# Side-chain replacements in a minibinder against a DUF4375 protein

The target is a DUF4375 domain-containing protein from Deinococci.

Target sequence: MPIRDELIERTMQQLAALMAKILQARSSTVEMARFDVAAAESQLDDLYLANLGTSRSLVRRLGLEDLIGVIGTAGHVDGERAYVFGALLSTEAEVAIAGGADAEDPEVLALRNSALAMFLEAGAERLGEADLDERVQALLAAVHEDAWPLSTYERRFRYEFAGRRYSRAEDALFDWLDNSTGFEQRLEVAATADAFYTALEELKDKELTEGGFERDEIAEGRADFAERVGG

Starting binder sequence: MSESELREKAYREYERKLKKIIKKALREFVEKYFKKYFKTEDEEEKKEIKEQYQEEVKVLEKELEEWKEEELEKFR

The two are predicted to dock like this:
Amino acid sequence: MPIRDELIERTMQQLAALMAKILQARSSTVEMARFDVAAAESQLDDLYLANLGTSRSLVRRLGLEDLIGVIGTAGHVDGERAYVFGALLSTEAEVAIAGGADAEDPEVLALRNSALAMFLEAGAERLGEADLDERVQALLAAVHEDAWPLSTYERRFRYEFAGRRYSRAEDALFDWLDNSTGFEQRLEVAATADAFYTALEELKDKELTEGGFERDEIAEGRADFAERVGG
Amino acid sequence: MSESELREKAYREYERKLKKIIKKALREFVEKYFKKYFKTEDEEEKKEIKEQYQEEVKVLEKELEEWKEEELEKFR
């Protein structure tokens, strides 16, 4: 067994135990008073160091694209590292809330947005973790759409496309377009959409149907997208 | 939930509403220029359209941000 798999397994077990303590703290005033935020933060710092070679304080100062750089090697994102990083970030948000932070606090939102990005990147790398989509959906629900960075829409598209959920990938493209308010952003979405519909044209009918698409919907979708881009 | 927490929640909710209005305005603004951009095949005209957008959107963004701050001051 690779040493890395043991580290990831132990990390996920520790995060699950920490989440159980947070849930228990929600159950009563006595348990809430027993939750040791400082101990939880120290544990998270140890896990960031062990899994990612970085400190918790550095993680919190980095922007999302710099955080992606932490988990990447030679331009390739490691799906397992992204998944672990997402779990660490999402747990840290829950620890902060358990310690009294508002769910709308900018720092909590930043942690949750970064966690969501990591899970979406893990899925774009086709990580086969059984609870991945559940974690993605929970974070999409936890962060109001108005607080999403534009990059979340692009990552949703890649996530769904990598999962061969082509109908959902098309929905993500339209959402991404609707939230692209800049000229260069809209050029990027338009080019991505063209590549998407071209890729669908090359699929077999069975592959399309399994992804929620009919072949005649490709031309319809392309035309609808082009109209929404420019009229 | 305390009075202070309710007031803070209402403030953030209003701020989110104002940001939605700004986002919609910026989207409508870029769509106007994007229609013109794709209508022409003349590369010099495309360049002029993009440059005009870049000049005007800076002004619009500033005006929208100032409007937002004025509205948030009223909420105090």

All structures and outcomes described here are computational predictions, not measurements.

## Mutant 1

The starting binder, the first parent sequence, receives asparagine in place of Arg16, which pairs with target Glu104, and lysine in place of Val30, which rests against target Thr181, Phe183 and Arg186. Predicted binding is greatly diminished. No reliable complex emerges, perhaps because a salt bridge is lost while a positive charge crowds Arg186.

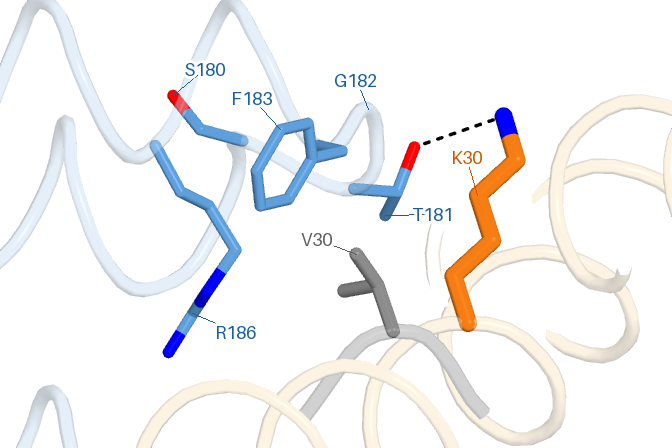
Lysine replacing Val30 near target Thr181, Phe183 and Arg186, with the old side chain gray, the new orange and target residues blue. Only one of the repeated predictions is pictured each time, with dashes for its possible hydrogen bonds; only those that persist from model to model count as bonds in the text.

## Mutant 2

Carrying proline in place of Glu31, which pairs with target Arg186, and alanine in place of Tyr37, which touches target Phe183, the binder is predicted to bind far worse. Its placement becomes uncertain. Proline probably distorts the first helix, and alanine cannot supply a ring's surface.

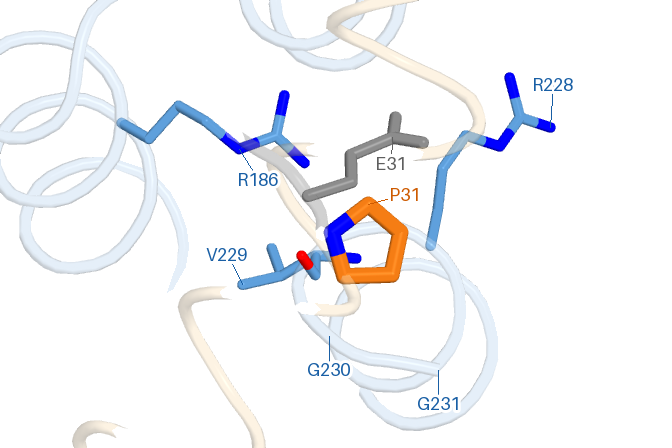
Proline replacing Glu31 near target Arg186, overlaid on the parent's pose.

## Mutant 3

Threonine replaces Glu31, arginine replaces Tyr37, and tyrosine replaces Phe38, which grazes target Leu187 and Val229. The mutant is a much worse predicted binder, with no dependable docking. Added charge and polarity may suit this hydrophobic patch poorly.

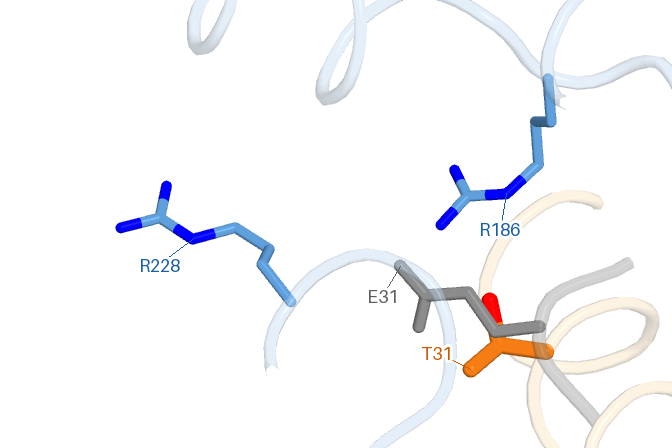
Threonine replacing Glu31 near target Arg186 and Arg228, overlaid on the parent's pose.

## Mutant 4

Phenylalanine replaces Tyr14 and leucine replaces Phe29, neither in lasting contact with the target. Leucine also replaces Phe34, which lies against target Phe183, Arg186, Leu187 and Val229. Predicted affinity decreases sharply. No convincing arrangement remains to explain why, though residues outside the interface may support the binder's fold.

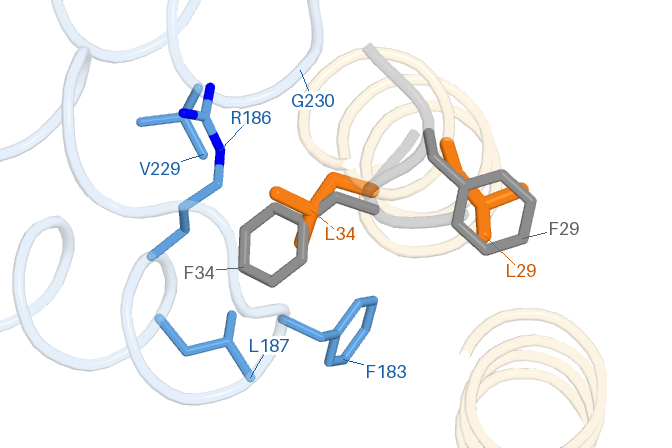
Leucines replacing Phe34 and Phe29, shown with target Phe183, Arg186, Leu187 and Val229.

## Mutant 5

Leucine again replaces Phe34, now with methionine in place of Phe38 and tryptophan in place of Tyr53, a second-helix residue that touches target Phe183 and hydrogen-bonds to the Thr181 backbone. Predicted binding improves, and this becomes the parent sequence.

Leu34 keeps the contacts with target Phe183, Arg186 and Leu187, while Met38 takes up Val229. Trp53 gives up the hydrogen bond but covers target Gly182 and Phe183. Better nonpolar fit is plausible, though no single replacement can be credited. Leu34 is evidently tolerated, which casts suspicion on its companions in mutant 4.

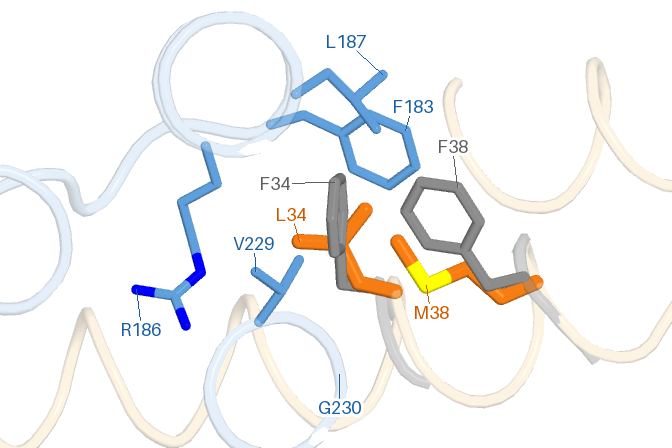
Leucine replacing Phe34 and methionine replacing Phe38, beside target Phe183, Leu187 and Val229.

## Mutant 6

With phenylalanine in place of Tyr33, which only brushes target Phe183, and leucine in place of Tyr37, the binder is expected to bind far less strongly. It finds no settled position. Both replacements are nonpolar, so hydrophobicity alone seems insufficient; ring shape or a hydroxyl may matter.

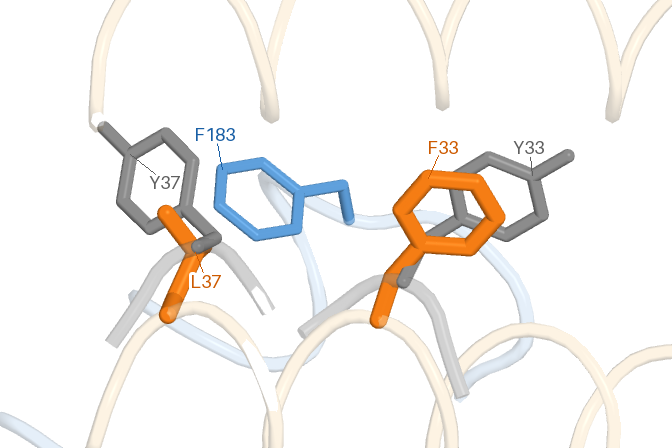
Phenylalanine replacing Tyr33 and leucine replacing Tyr37, beside target Phe183.

## Mutant 7

Here tyrosine replaces Arg12, which pairs with target Asp102 and touches Glu104, and phenylalanine replaces Lys50, which lies along target Phe183 and pairs with Glu184. Modelled binding is severely diminished. The complex is poorly defined, plausibly because neutral rings cannot sustain either salt bridge.

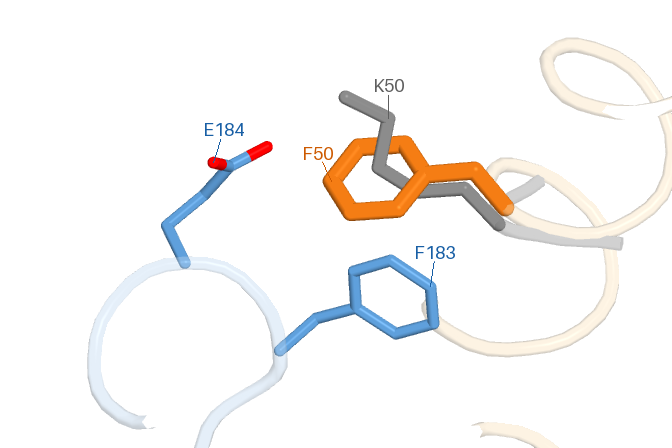
Phenylalanine replacing Lys50 near target Phe183 and Glu184, overlaid on the parent's pose.

## Mutant 8

Lys23 hydrogen-bonds to target Asn179, and Arg27 to the backbone of target Asp178. Carrying leucine and glycine in their respective places, the binder is predicted to bind much worse. No trustworthy complex forms. Neither new side chain can donate a hydrogen bond, and glycine may also loosen the helix.

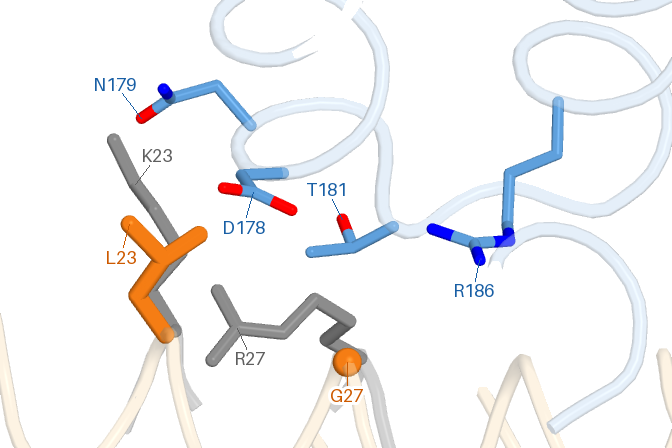
Leucine replacing Lys23 and glycine replacing Arg27 near target Asp178 and Asn179, overlaid on the parent's pose.

## Mutant 9

Alanine replaces Leu34 and glutamate replaces Met38, both on the target's hydrophobic patch, while arginine replaces Lys50 beside target Glu184. This is a far worse predicted binder, without a credible binding mode. Alanine probably leaves a gap, and glutamate brings charge to target Val229; arginine's share is unclear.

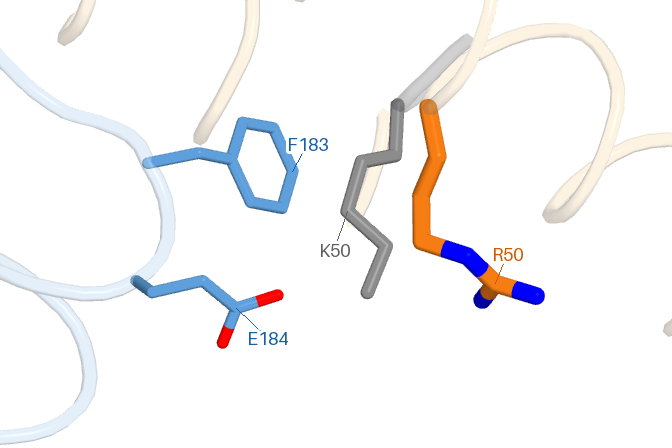
Arginine replacing Lys50 near target Phe183 and Glu184, overlaid on the parent's pose.

## Mutant 10

Alanine replaces Glu31, the partner of target Arg186, and methionine replaces Glu65, a second-helix residue with no persistent target contact. Predicted affinity increases, and both replacements enter the parent sequence.

Ala31 nestles against target Gly230, while Met65 stays out of the interface. The salt bridge is thus dispensable here. Alanine's small size and helical preference may help, but an indirect effect of Met65 is also possible.

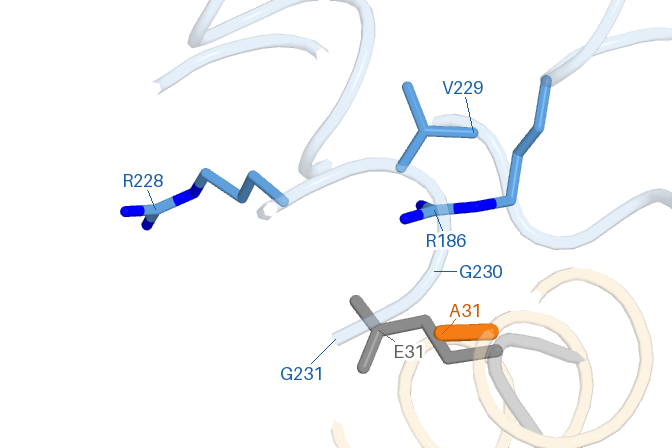
Alanine replacing Glu31, beside target Arg186 and Gly230.

## Mutant 11

When glutamate replaces Lys17, which has no regular target partner, and phenylalanine returns in place of Met38, which touches target Val229, predicted binding improves. This mutant becomes the parent sequence.

Phe38 now bears on both Leu187 and Val229 of the target, which it only grazed at the start. The smaller Leu34, a helical turn away, may leave the ring room. Glu17 makes no lasting target contact but could contribute indirectly.

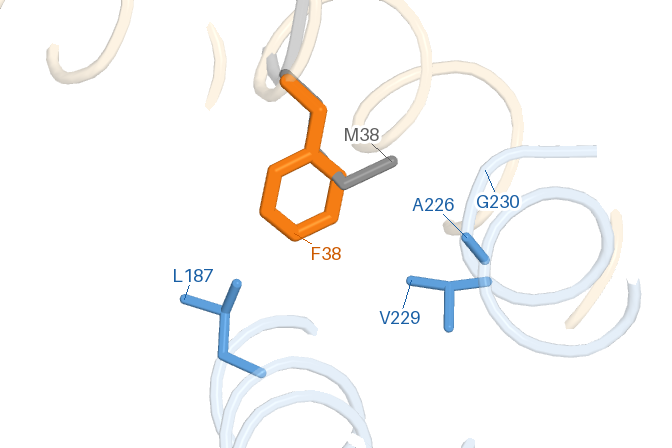
Phenylalanine replacing Met38, beside target Leu187 and Val229.

## Mutant 12

On the same hydrophobic patch, phenylalanine replaces Leu34 and tyrosine replaces Phe38; arginine replaces Lys50 beside target Phe183 and Glu184. The binder is expected to bind far less strongly.

Phe34 reaches target Val229, but Tyr38 leaves Leu187 and Val229 and merely skims Ala190. Arg50 keeps the salt bridge. Binder Ala31 loses target Gly230, while binder Lys20 and Val30 gain target Asp146 and Gly182, respectively. Crowding between the rings, or the added hydroxyl, may displace residue 38.

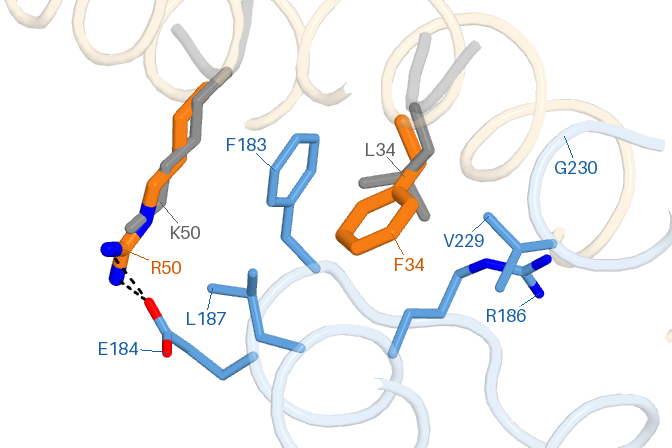
Phenylalanine replacing Leu34 and arginine replacing Lys50, with target Phe183, Glu184 and Val229.

## Mutant 13

Here glutamine replaces Ala31, next to target Gly230; methionine replaces Leu34, on target Phe183, Arg186 and Leu187; and serine replaces Asp42, a loop residue outside the interface. Predicted binding is essentially unaffected, and the parent sequence stays.

Gln31 hydrogen-bonds to the backbone of target Arg228, Met34 extends to Val229, and Ser42 remains uninvolved. Binder Phe38 loses target Leu187, so gains and losses may cancel.

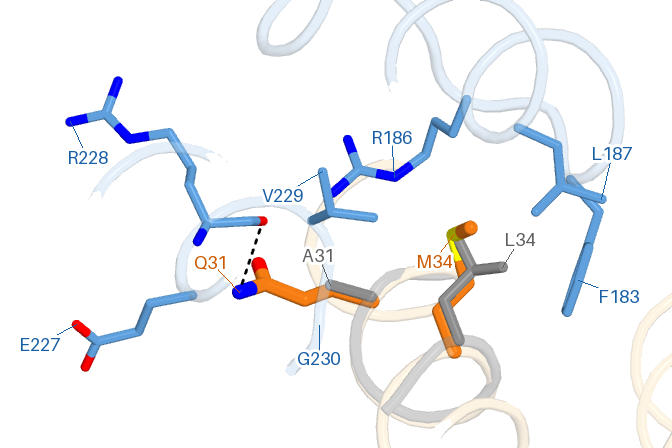
Methionine replacing Leu34 and glutamine replacing Ala31, beside target Leu187, Arg228 and Val229.

## Mutant 14

Lysine replaces Arg12, the partner of target Asp102, phenylalanine replaces Tyr33, and leucine replaces Tyr37, which now touches target Phe183 and Leu187. The binder is predicted to bind far worse, with no assured placement. The tyrosine replacements alone had this effect in mutant 6, so little is learned about Lys12.

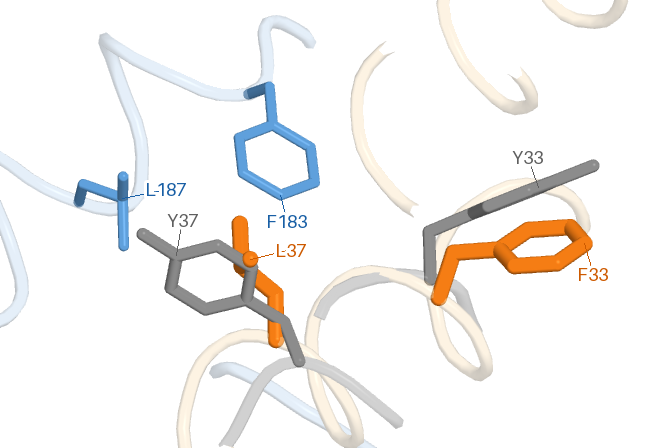
Leucine replacing Tyr37 and phenylalanine replacing Tyr33 near target Phe183 and Leu187, overlaid on the parent's pose.

## Mutant 15

With arginine in place of Lys19, which pairs with target Asp146, and glutamate in place of Tyr37, the mutant is a much worse predicted binder. Its docking is unresolved. Arginine preserves the charge, making the exchange of a ring for a carboxylate beside target Phe183 and Leu187 the likelier cause.

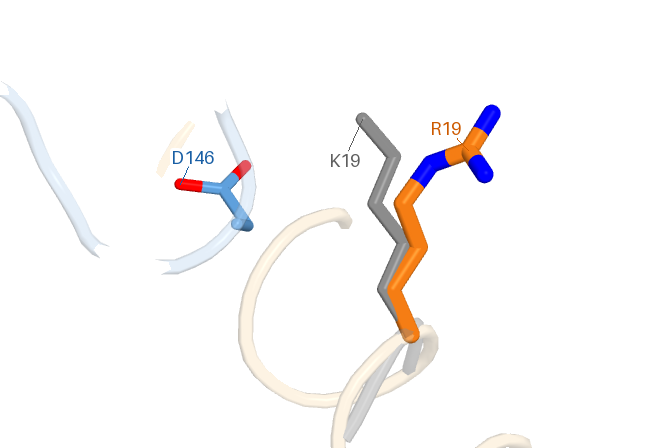
Arginine replacing Lys19 near target Asp146, overlaid on the parent's pose.

## Mutant 16

Glycine replaces Arg16, which now bridges target Glu104 and Asp146 and touches His144, and isoleucine replaces Leu26, which rests on target Thr181. Predicted affinity decreases steeply.

Ile26 retains its contact, but Gly16 holds none. Binder Arg12, Lys23 and Val30 also lose their packing against target Glu104, Asn179 and Thr181, respectively, suggesting that Arg16 helps anchor the whole helix.

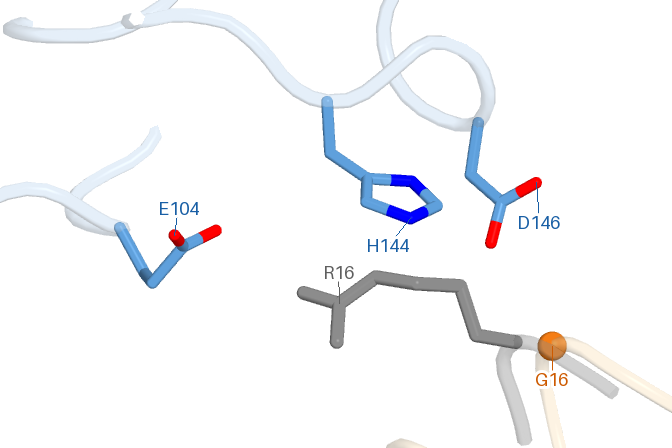
Glycine replacing Arg16, beside target Glu104, His144 and Asp146.

## Mutant 17

When alanine replaces Arg12 and aspartate replaces Arg16, both partners of the target's acidic residues, predicted binding declines drastically. No reliable complex is found. The arginines' salt bridges are no longer possible, and aspartate probably repels target Glu104 and Asp146.

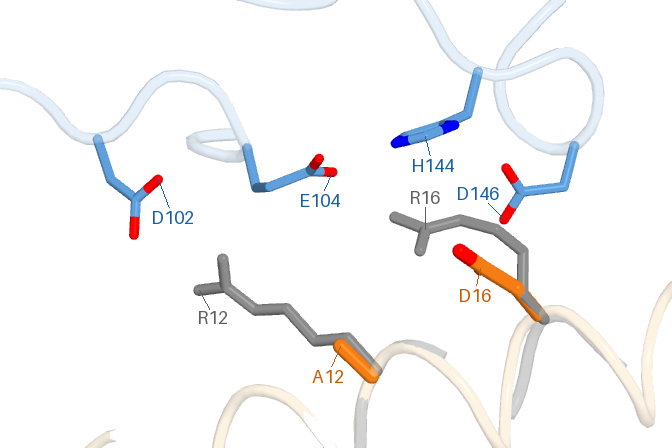
Aspartate replacing Arg16 and alanine replacing Arg12 near target Asp102, Glu104 and Asp146, overlaid on the parent's pose.

## What the target asks of a binder

The best design is mutant 11, predicted with confidence at its interface and expected to bind far better than the start. It carries Glu17, Ala31, Leu34, Trp53 and Met65.

Final binder sequence: MSESELREKAYREYERELKKIIKKALREFVAKYLKKYFKTEDEEEKKEIKEQWQEEVKVLEKELMEWKEEELEKFR

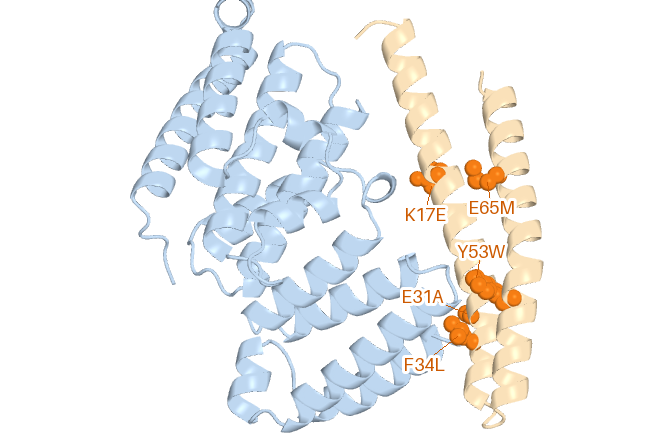
The final complex, with the target pale blue, the binder pale orange and side chains that differ from the start as orange spheres.

The predictions favor positive side chains at binder positions 12, 16 and 19, facing target Asp102, Glu104 and Asp146, and lysine at 50, facing Glu184. They also favor keeping the binder's hydrogen-bond donors Lys23 and Arg27 beside target Asn179 and Asp178.

Across the target surface formed by Thr181, Phe183, Leu187 and Val229, they favor close, largely nonpolar packing from binder Leu26, Val30, Tyr37, Phe38 and Trp53, with leucine or methionine at 34. Binder position 31 needs no charge and accepts alanine or glutamine.

They disfavor stripping the binder's basic residues, putting charge or cavities on the hydrophobic patch, placing proline or glycine in the first helix, and replacing Tyr37 or using tyrosine at 38. Because replacements always come in groups, each preference remains an inference.